Student: What is the target?

Tutor: A RelE/ParE family toxin from a type II toxin-antitoxin system of Sphingomonas naphthae. The site is a mostly helical surface that mixes hydrophobic and acidic side chains.

Student: The target sequence is MRIVWTGPAEADLGVTDDYWAQYSEESADAMLLRIHSAAAFLTGMPHAGQRLEDTAARKWTVRGTNYVLLYRVIGERLDILRVHHAAEDWRTFPE

The starting binder, a nanobody numbered sequentially along its chain, is DVQLQASGGGSVQAGGSLRLSCVASQNVSDFILVGWYRQVPGSQRERVALILDDVIFYAGSVEGRFTISRDNAKNSIYLQMNNLKPEDSAVYYCRAYALRSYWGQGTQVTVSS

Computed backbone of the complex, before any changes:
């Protein structure tokens, strides 16, 4: 199963990177790797996330962080739709 | 036991180009993160460019001028540096990450006015 970062998710990773880089490049790198590790875990357990009502999308909290992955499974692809920080305004997308 | 060998540094006039290479002792496709960092003496190491899976990040100061890539056939990670400026002068280090980080030994880039 292959991870696919959608355009919005890539932008979210950029925002995440910018936020943590103000503390250190090491912190930014570490957070990106933690987020990637959560996505990699989901490739082995694609239905572990909580399904969002009336969608094929699921959500998964990145352990030990305030980040949530929104994702869907399409065949052999795990599409990451958003990388959302729980303290941020989630109304930037429908749902 | 992974080893990274960085090369391609040198002296160049402002506006010039250099291509840095980093050869890995094992298949570069095995790394989830590869990148280039730079350090000027007395300063913190700065990330220049990063590939995480298929997602590429650049430092704002190099965006549009530098291009990171990897070549699985040559077990190599590259940094193409165009339109070089004196502020790009530094020791450049390659990095690869799987279960832990591996660092190259560094290659000096010196850009003169």
């Amino acid at each position: 199963m292959r991870i696919v970062w959608t355009g919005p998710a890539e932008a979210d990773l950029g925002v995440t990177d910018d936020y943590w880089a103000q503390y250190s490049e090491e912190s930014a790198d570490a957070m990106l790797l933690r987020i990637h590790s959560a996505a990699a875990f989901l490739t082995g357990m694609p239905h572990a996330g909580q399904r969002l009502e009336d969608t094929a999308a699921r959500k998964w909290t990145v352990r030990g962080t305030n980040y949530v992955l929104l994702y869907r499974v399409i065949g052999e692809r795990l599409d990451i739709l958003r990388v959302h920080h729980a303290a941020e305004d989630w109304r930037t997308f429908p749902e | 036991d992974v080893q990274l060998q960085a090369s391609g540094g040198g002296s160049v006039q402002a506006g010039g180009s250099l291509r840095l290479s980093c050869v890995a002792s094992q298949n570069v496709s095995d790394f989830i993160l590869v990148g280039w960092y730079r350090q000027v003496p007395g300063s913190q190491r700065e990330r220049v460019a990063l590939i995480l899976d298929d997602v590429i990040f650049y430092a704002g100061s190099v965006e549009g001028r530098f291009t990171i890539s990897r070549d699985n056939a040559k077990n190599s990670i590259y940094l193409q540096m165009n339109n070089l400026k004196p502020e790009d002068s530094a020791v450049y280090y390659c990095r690869a990450y799987a279960l832990r980080s591996y660092w190259g030994q560094g290659t000096q880039v010196t850009v003169s006015s």

What kind of evidence do we have?

Tutor: All structures and binding outcomes here are computational estimates, and none has been measured.

Student: The first trial is Y97R. The binder's Tyr97, in CDR3, rests against target Leu33. Hypothetically, would this edit make binding worse or better?

Tutor: Worse, by prediction. The variant has no reliable placement on the target, so its contacts are unknown. Losing the ring's packing may cost more than arginine repays in this setting.

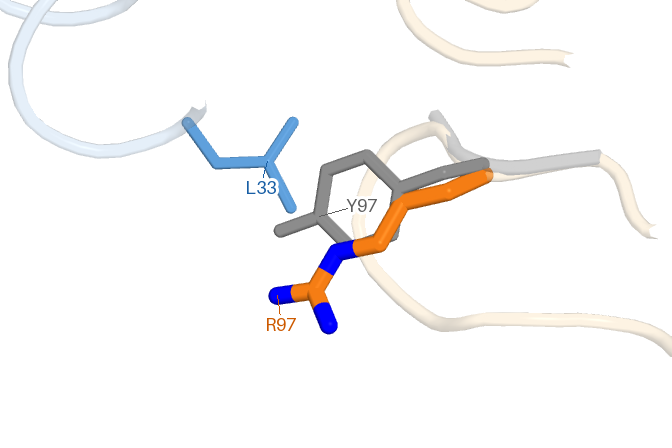
Y97R on the earlier design's pose beside target Leu33, with the old side chain gray, the new one orange and target residues blue. Each close-up shows one of several predicted models, with close polar atoms joined by dashes; the text counts only contacts that most of the models share.

Student: The binder's own Leu33, in CDR1, also touches target Leu33. Does L33M weaken predicted binding?

Tutor: No, it strengthens it, and this becomes the running best. Met33 keeps that contact and adds target Asp29. A longer, flexible hydrophobic side chain probably fits the helix surface more closely.

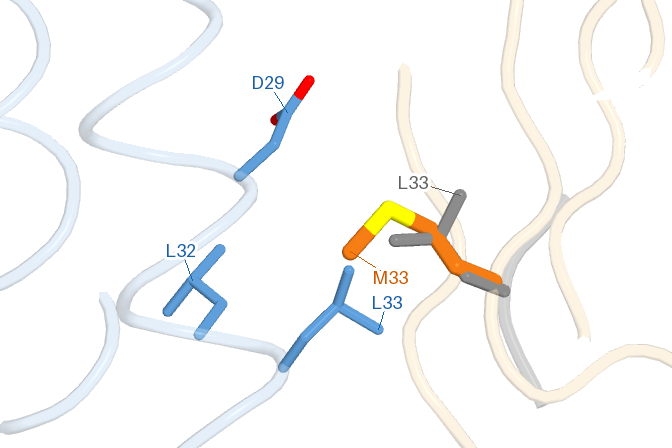
L33M with target Asp29, Leu32 and Leu33.

Student: Next is L50Y/V55R/F57H, all in CDR2. Leu50 grazes target Asp29 and Leu32. Val55 meets target Trp5, Glu10 and Leu13, while Phe57 covers Leu13, Gly14, Asp17 and Leu32. Would this variant hurt the binder's grip?

Tutor: Yes, it is predicted to weaken it greatly, and no dependable pose emerges. Added bulk and polarity may disrupt a largely hydrophobic patch, but the three edits cannot be judged separately here.

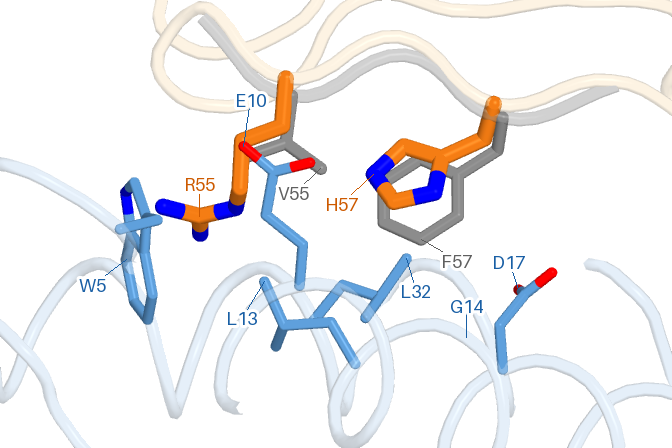
F57H and V55R on the earlier pose, with target Trp5, Glu10, Leu13, Gly14, Asp17 and Leu32.

Student: The binder's Ala98, in CDR3, has no consistent target contact. Claim: the A98S variant and the running best bind about equally. True or false?

Tutor: False; the variant is predicted to bind far worse, with an uncertain pose. Contacts do not explain this. An effect on the loop's shape is one possibility.

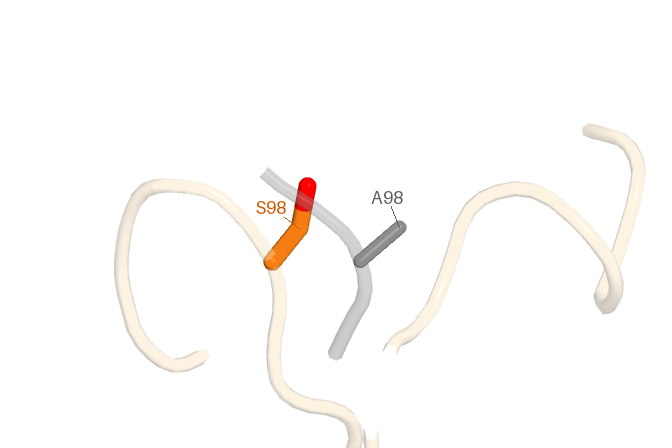
A98S, with no target residue close enough to draw.

Student: The binder's Leu52, in CDR2, lies against target Leu32 and His36. What does L52F do to affinity?

Tutor: It reduces predicted affinity. Phe52 keeps both contacts and reaches target Trp5 and Leu13, but the binder's Phe57 loses target Leu32. In this setting, the larger ring may gain ground at its neighbor's expense.

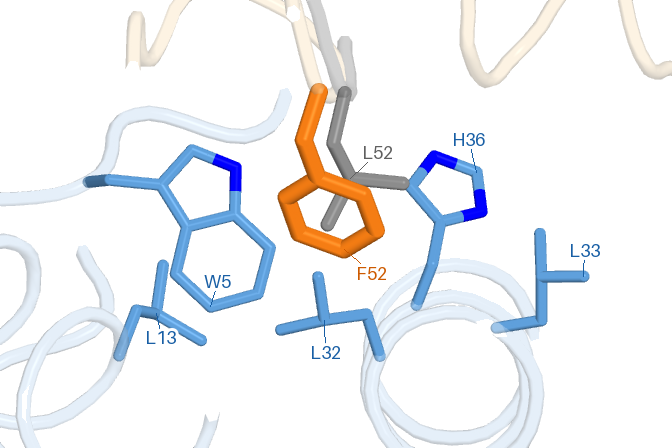
L52F with target Trp5, Leu13, Leu32, Leu33 and His36.

Student: Now L52F/A98S, replacing that same leucine and the alanine with no regular contact. Is the pair harmful or helpful to the complex?

Tutor: Very harmful in the prediction, which cannot place the binder with confidence. Each edit loses on this background, and neither rescues the other.

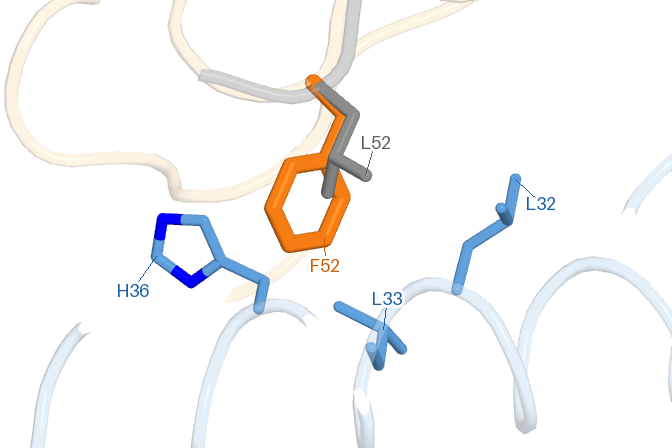
L52F on the earlier pose, with target Leu32, Leu33 and His36.

Student: The binder's Leu50 only brushes target Asp29 and Leu32. Hypothetically, would L50Y alone make binding worse or better?

Tutor: Far worse, as modelled, with no trustworthy pose. Light contact need not mean spare room, and tyrosine may be too bulky here. This edit alone could account for the earlier loss with L50Y/V55R/F57H.

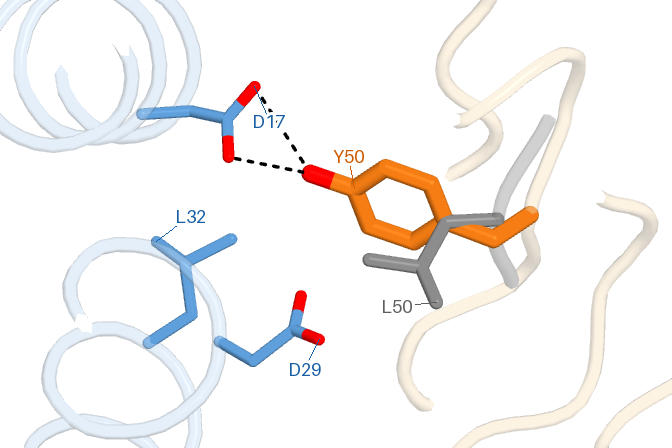
L50Y with target Asp17, Asp29 and Leu32.

Student: Take V28I/M33Q/V55K. Val28, in CDR1, has no stable target contact. Met33 touches target Asp29 and Leu33, and Val55 touches Trp5, Glu10 and Leu13. Does this weaken binding?

Tutor: Yes, predicted binding drops sharply and the pose is unresolved. Two hydrophobic contact residues become polar or charged, which plausibly suits the target's leucines poorly, though no edit is isolated.

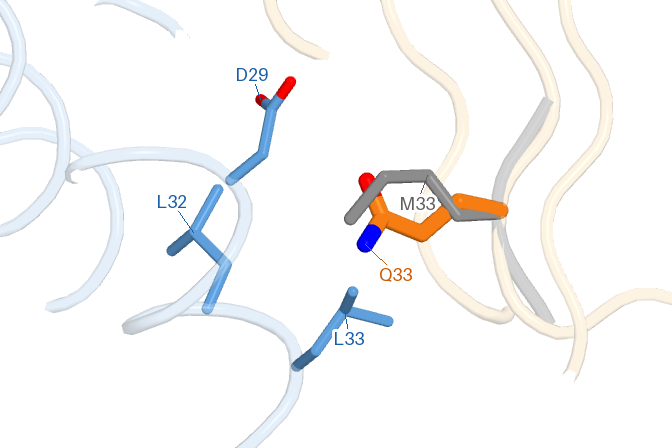
M33Q on the earlier pose, with target Asp29, Leu32 and Leu33.

Student: In L50T/R95Y/Y97F, the binder changes Leu50, lightly touching target Asp29 and Leu32; Arg95 in CDR3, salt-bridged to Asp29; and Tyr97, against target Leu33. Would this hurt its grip?

Tutor: Yes, the expected grip is much weaker, and no convincing pose appears. Tyrosine lacks the charge to replace that salt bridge, a likely cost, but the other edits may contribute.

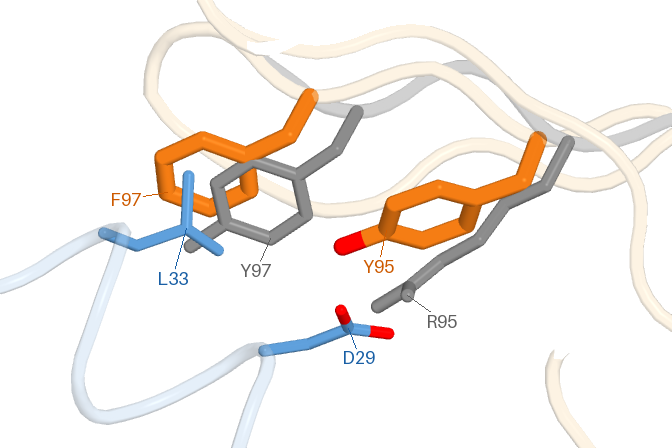
Y97F and R95Y with target Asp29 and Leu33.

Student: V28I/M33L/Y97R replaces the noncontacting Val28, Met33 on target Asp29 and Leu33, and Tyr97 on target Leu33. Claim: it binds about as well as the running best. True or false?

Tutor: False; it is predicted to bind worse. Ile28 makes no steady contact, and the restored leucine touches both of methionine's partners. Arg97 packs against target Leu33 and forms a salt bridge with Glu26. That gain may be outweighed by giving up methionine's fit.

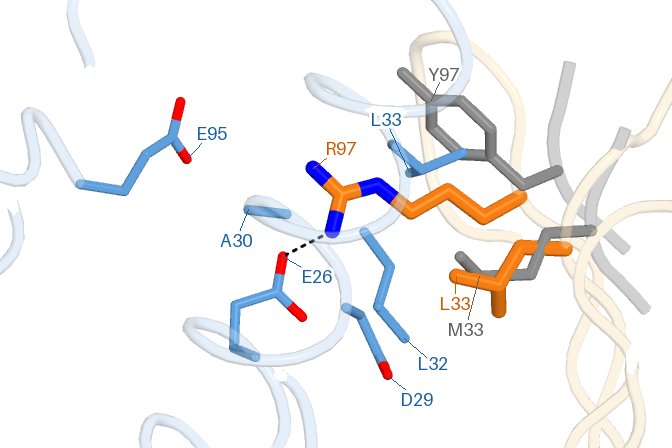
M33L and Y97R with target residues including Glu26, Asp29, Leu32 and Leu33.

Student: What does M33L/Y97A do to affinity? Again, Met33 touches target Asp29 and Leu33, and Tyr97 touches target Leu33.

Tutor: It lowers computed affinity. The leucine keeps both contacts, but Ala97 hardly reaches target Leu33. The binder's Arg95 gains packing against target Asp29, while its Leu52 loses His36. Alanine probably leaves a gap, although undoing the methionine may matter too.

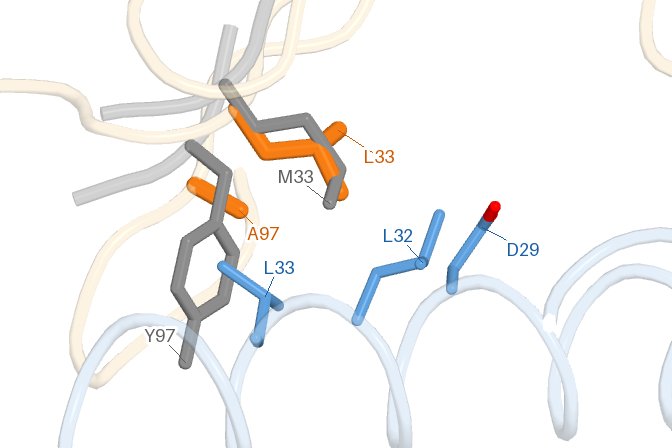
M33L and Y97A with target Asp29, Leu32 and Leu33.

Student: L50Y/V55I/F57P alters Leu50 near target Asp29 and Leu32, Val55 on Trp5, Glu10 and Leu13, and Phe57 on Leu13, Gly14, Asp17 and Leu32. Harmful or helpful?

Tutor: Strongly harmful by prediction, with no settled pose. Proline removes a broad aromatic surface and constrains the backbone. However, L50Y causes a large loss by itself, so we learn little about the other two edits.

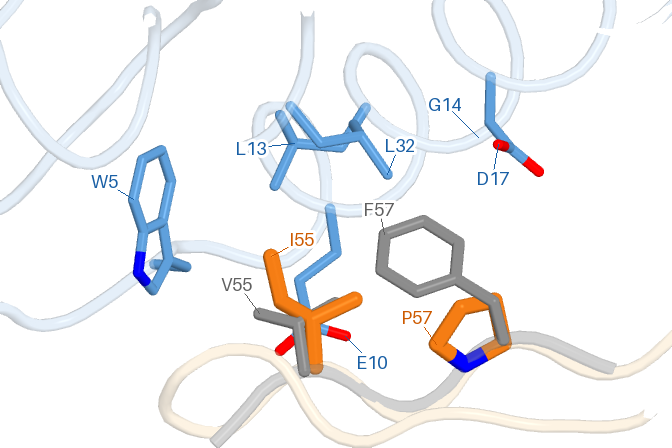
V55I and F57P on the earlier pose, with target Trp5, Glu10, Leu13, Gly14, Asp17 and Leu32.

Student: Consider I32V/L52F/Y97R. Ile32, in CDR1, touches target Leu33 and His36; Leu52 touches target Leu32 and His36; Tyr97 touches target Leu33. Hypothetically, is binding worse or better?

Tutor: Better, in the prediction, so all three join Met33 in the running best. Val32 keeps isoleucine's contacts, Phe52 adds target Trp5 and Leu13, and Arg97 bridges to Glu26 while still touching Leu33. The binder's Asp53 also gains packing on Trp5, and its Arg95 gains a salt bridge to Glu26.

L52F and Y97R each lose as single edits, so context matters. Perhaps the smaller valine lets the ring and the arginine settle, but no trial isolates it.

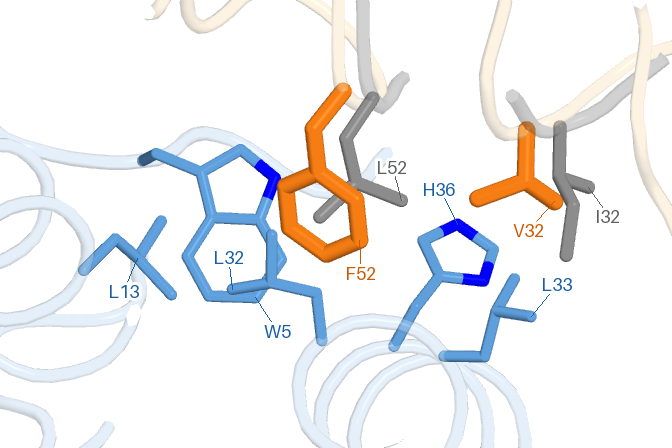
L52F and I32V with target Trp5, Leu13, Leu32, Leu33 and His36.

Student: Met33 now touches target Asp29, Leu32 and Leu33, and Phe52 touches target Trp5, Leu13, Leu32 and His36. Does M33N/F52V weaken binding?

Tutor: Yes, severely, according to the prediction, and the binder's position is uncertain. Both replacements are shorter and asparagine is polar, so together they probably strip away hydrophobic packing around target Leu32.

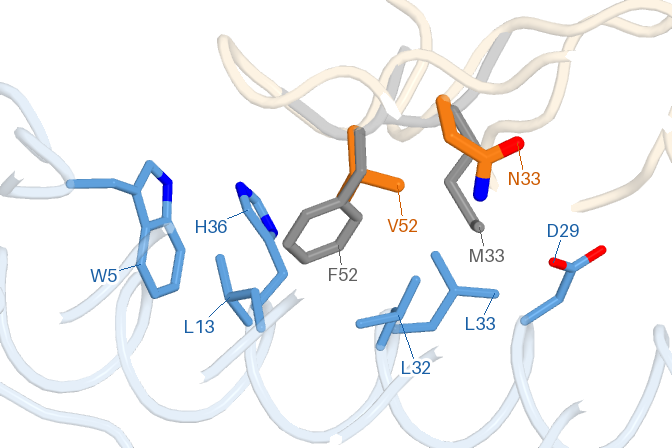
F52V and M33N on the earlier pose, with target Trp5, Leu13, Asp29, Leu32, Leu33 and His36.

Student: M33R/F57V replaces that methionine, on target Asp29, Leu32 and Leu33, and Phe57, on Leu13, Gly14, Asp17 and Leu32. Would it hurt the grip?

Tutor: Yes, the modelled grip is far weaker, without a reliable pose. Despite the nearby target Asp29, arginine may sit badly against the leucines, and valine covers less surface than phenylalanine. Either could be responsible.

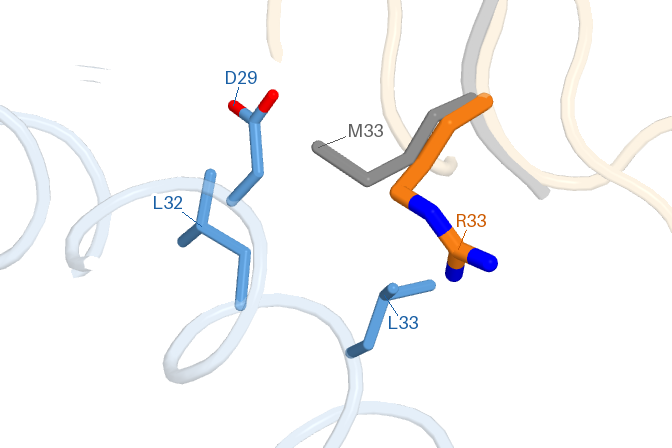
M33R on the earlier pose, with target Asp29, Leu32 and Leu33.

Student: In CDR3, Ala98 now grazes target Leu33, and Leu99 has no lasting contact. Claim: A98S/L99S and the running best bind about equally. True or false?

Tutor: False; the variant is predicted to bind better, and both edits are kept. Ser98 still only skims target Leu33 and Ser99 makes no steady contact, so their contacts offer no explanation. A98S alone loses heavily on an earlier background, so its effect may depend on Ser99 or the intervening edits.

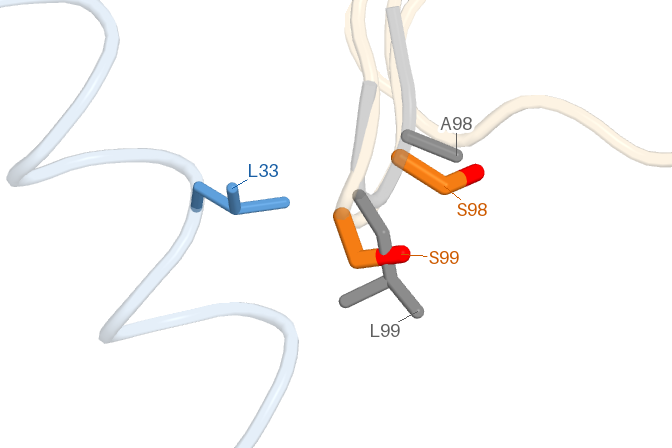
A98S and L99S with target Leu33.

Student: Which design is best overall?

Tutor: That one, carrying I32V/L33M/L52F/Y97R/A98S/L99S. It is predicted to bind far better than the start, with a confidently modelled interface.

Its sequence is DVQLQASGGGSVQAGGSLRLSCVASQNVSDFVMVGWYRQVPGSQRERVALIFDDVIFYAGSVEGRFTISRDNAKNSIYLQMNNLKPEDSAVYYCRARSSRSYWGQGTQVTVSS

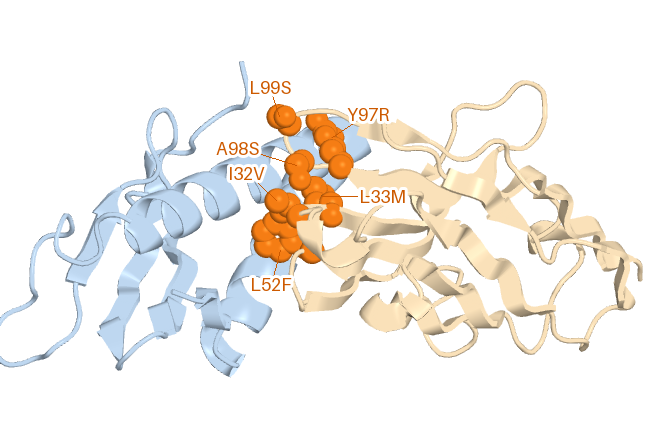
The whole final complex, with the target pale blue, the binder pale orange and side chains that differ from the start as orange spheres.

Student: What does this target want from a binder?

Tutor: The predictions favor hydrophobic packing flanked by positive charge. In the final model, the binder's Phe52 and Phe57 share target Leu13 and Leu32, Val55 meets Trp5 and Glu10, and Val32 meets Leu33 and His36. Flexible Met33 lies on target Asp29 and Leu32 and is preferred to leucine.

For the target's acidic residues, the models favor arginines: the binder's framework Arg47 pairs with Asp17 and Asp29, Arg95 with Glu26 and Asp29, and Arg97 with Glu26. The binder's Tyr37 hydrogen-bonds to target Asp29, and its Asp53 to Trp5, though neither is varied, nor is Arg47.

The predictions disfavor tyrosine at binder position 50. With less certainty, since these edits come in groups, they disfavor polar or charged residues at 33 and 55, losing Phe57 or Arg95, and shrinking Phe52. Phe52, Arg97 and Ser98 are favored only in combination with other edits, so they are best kept with Val32, Met33 and Ser99.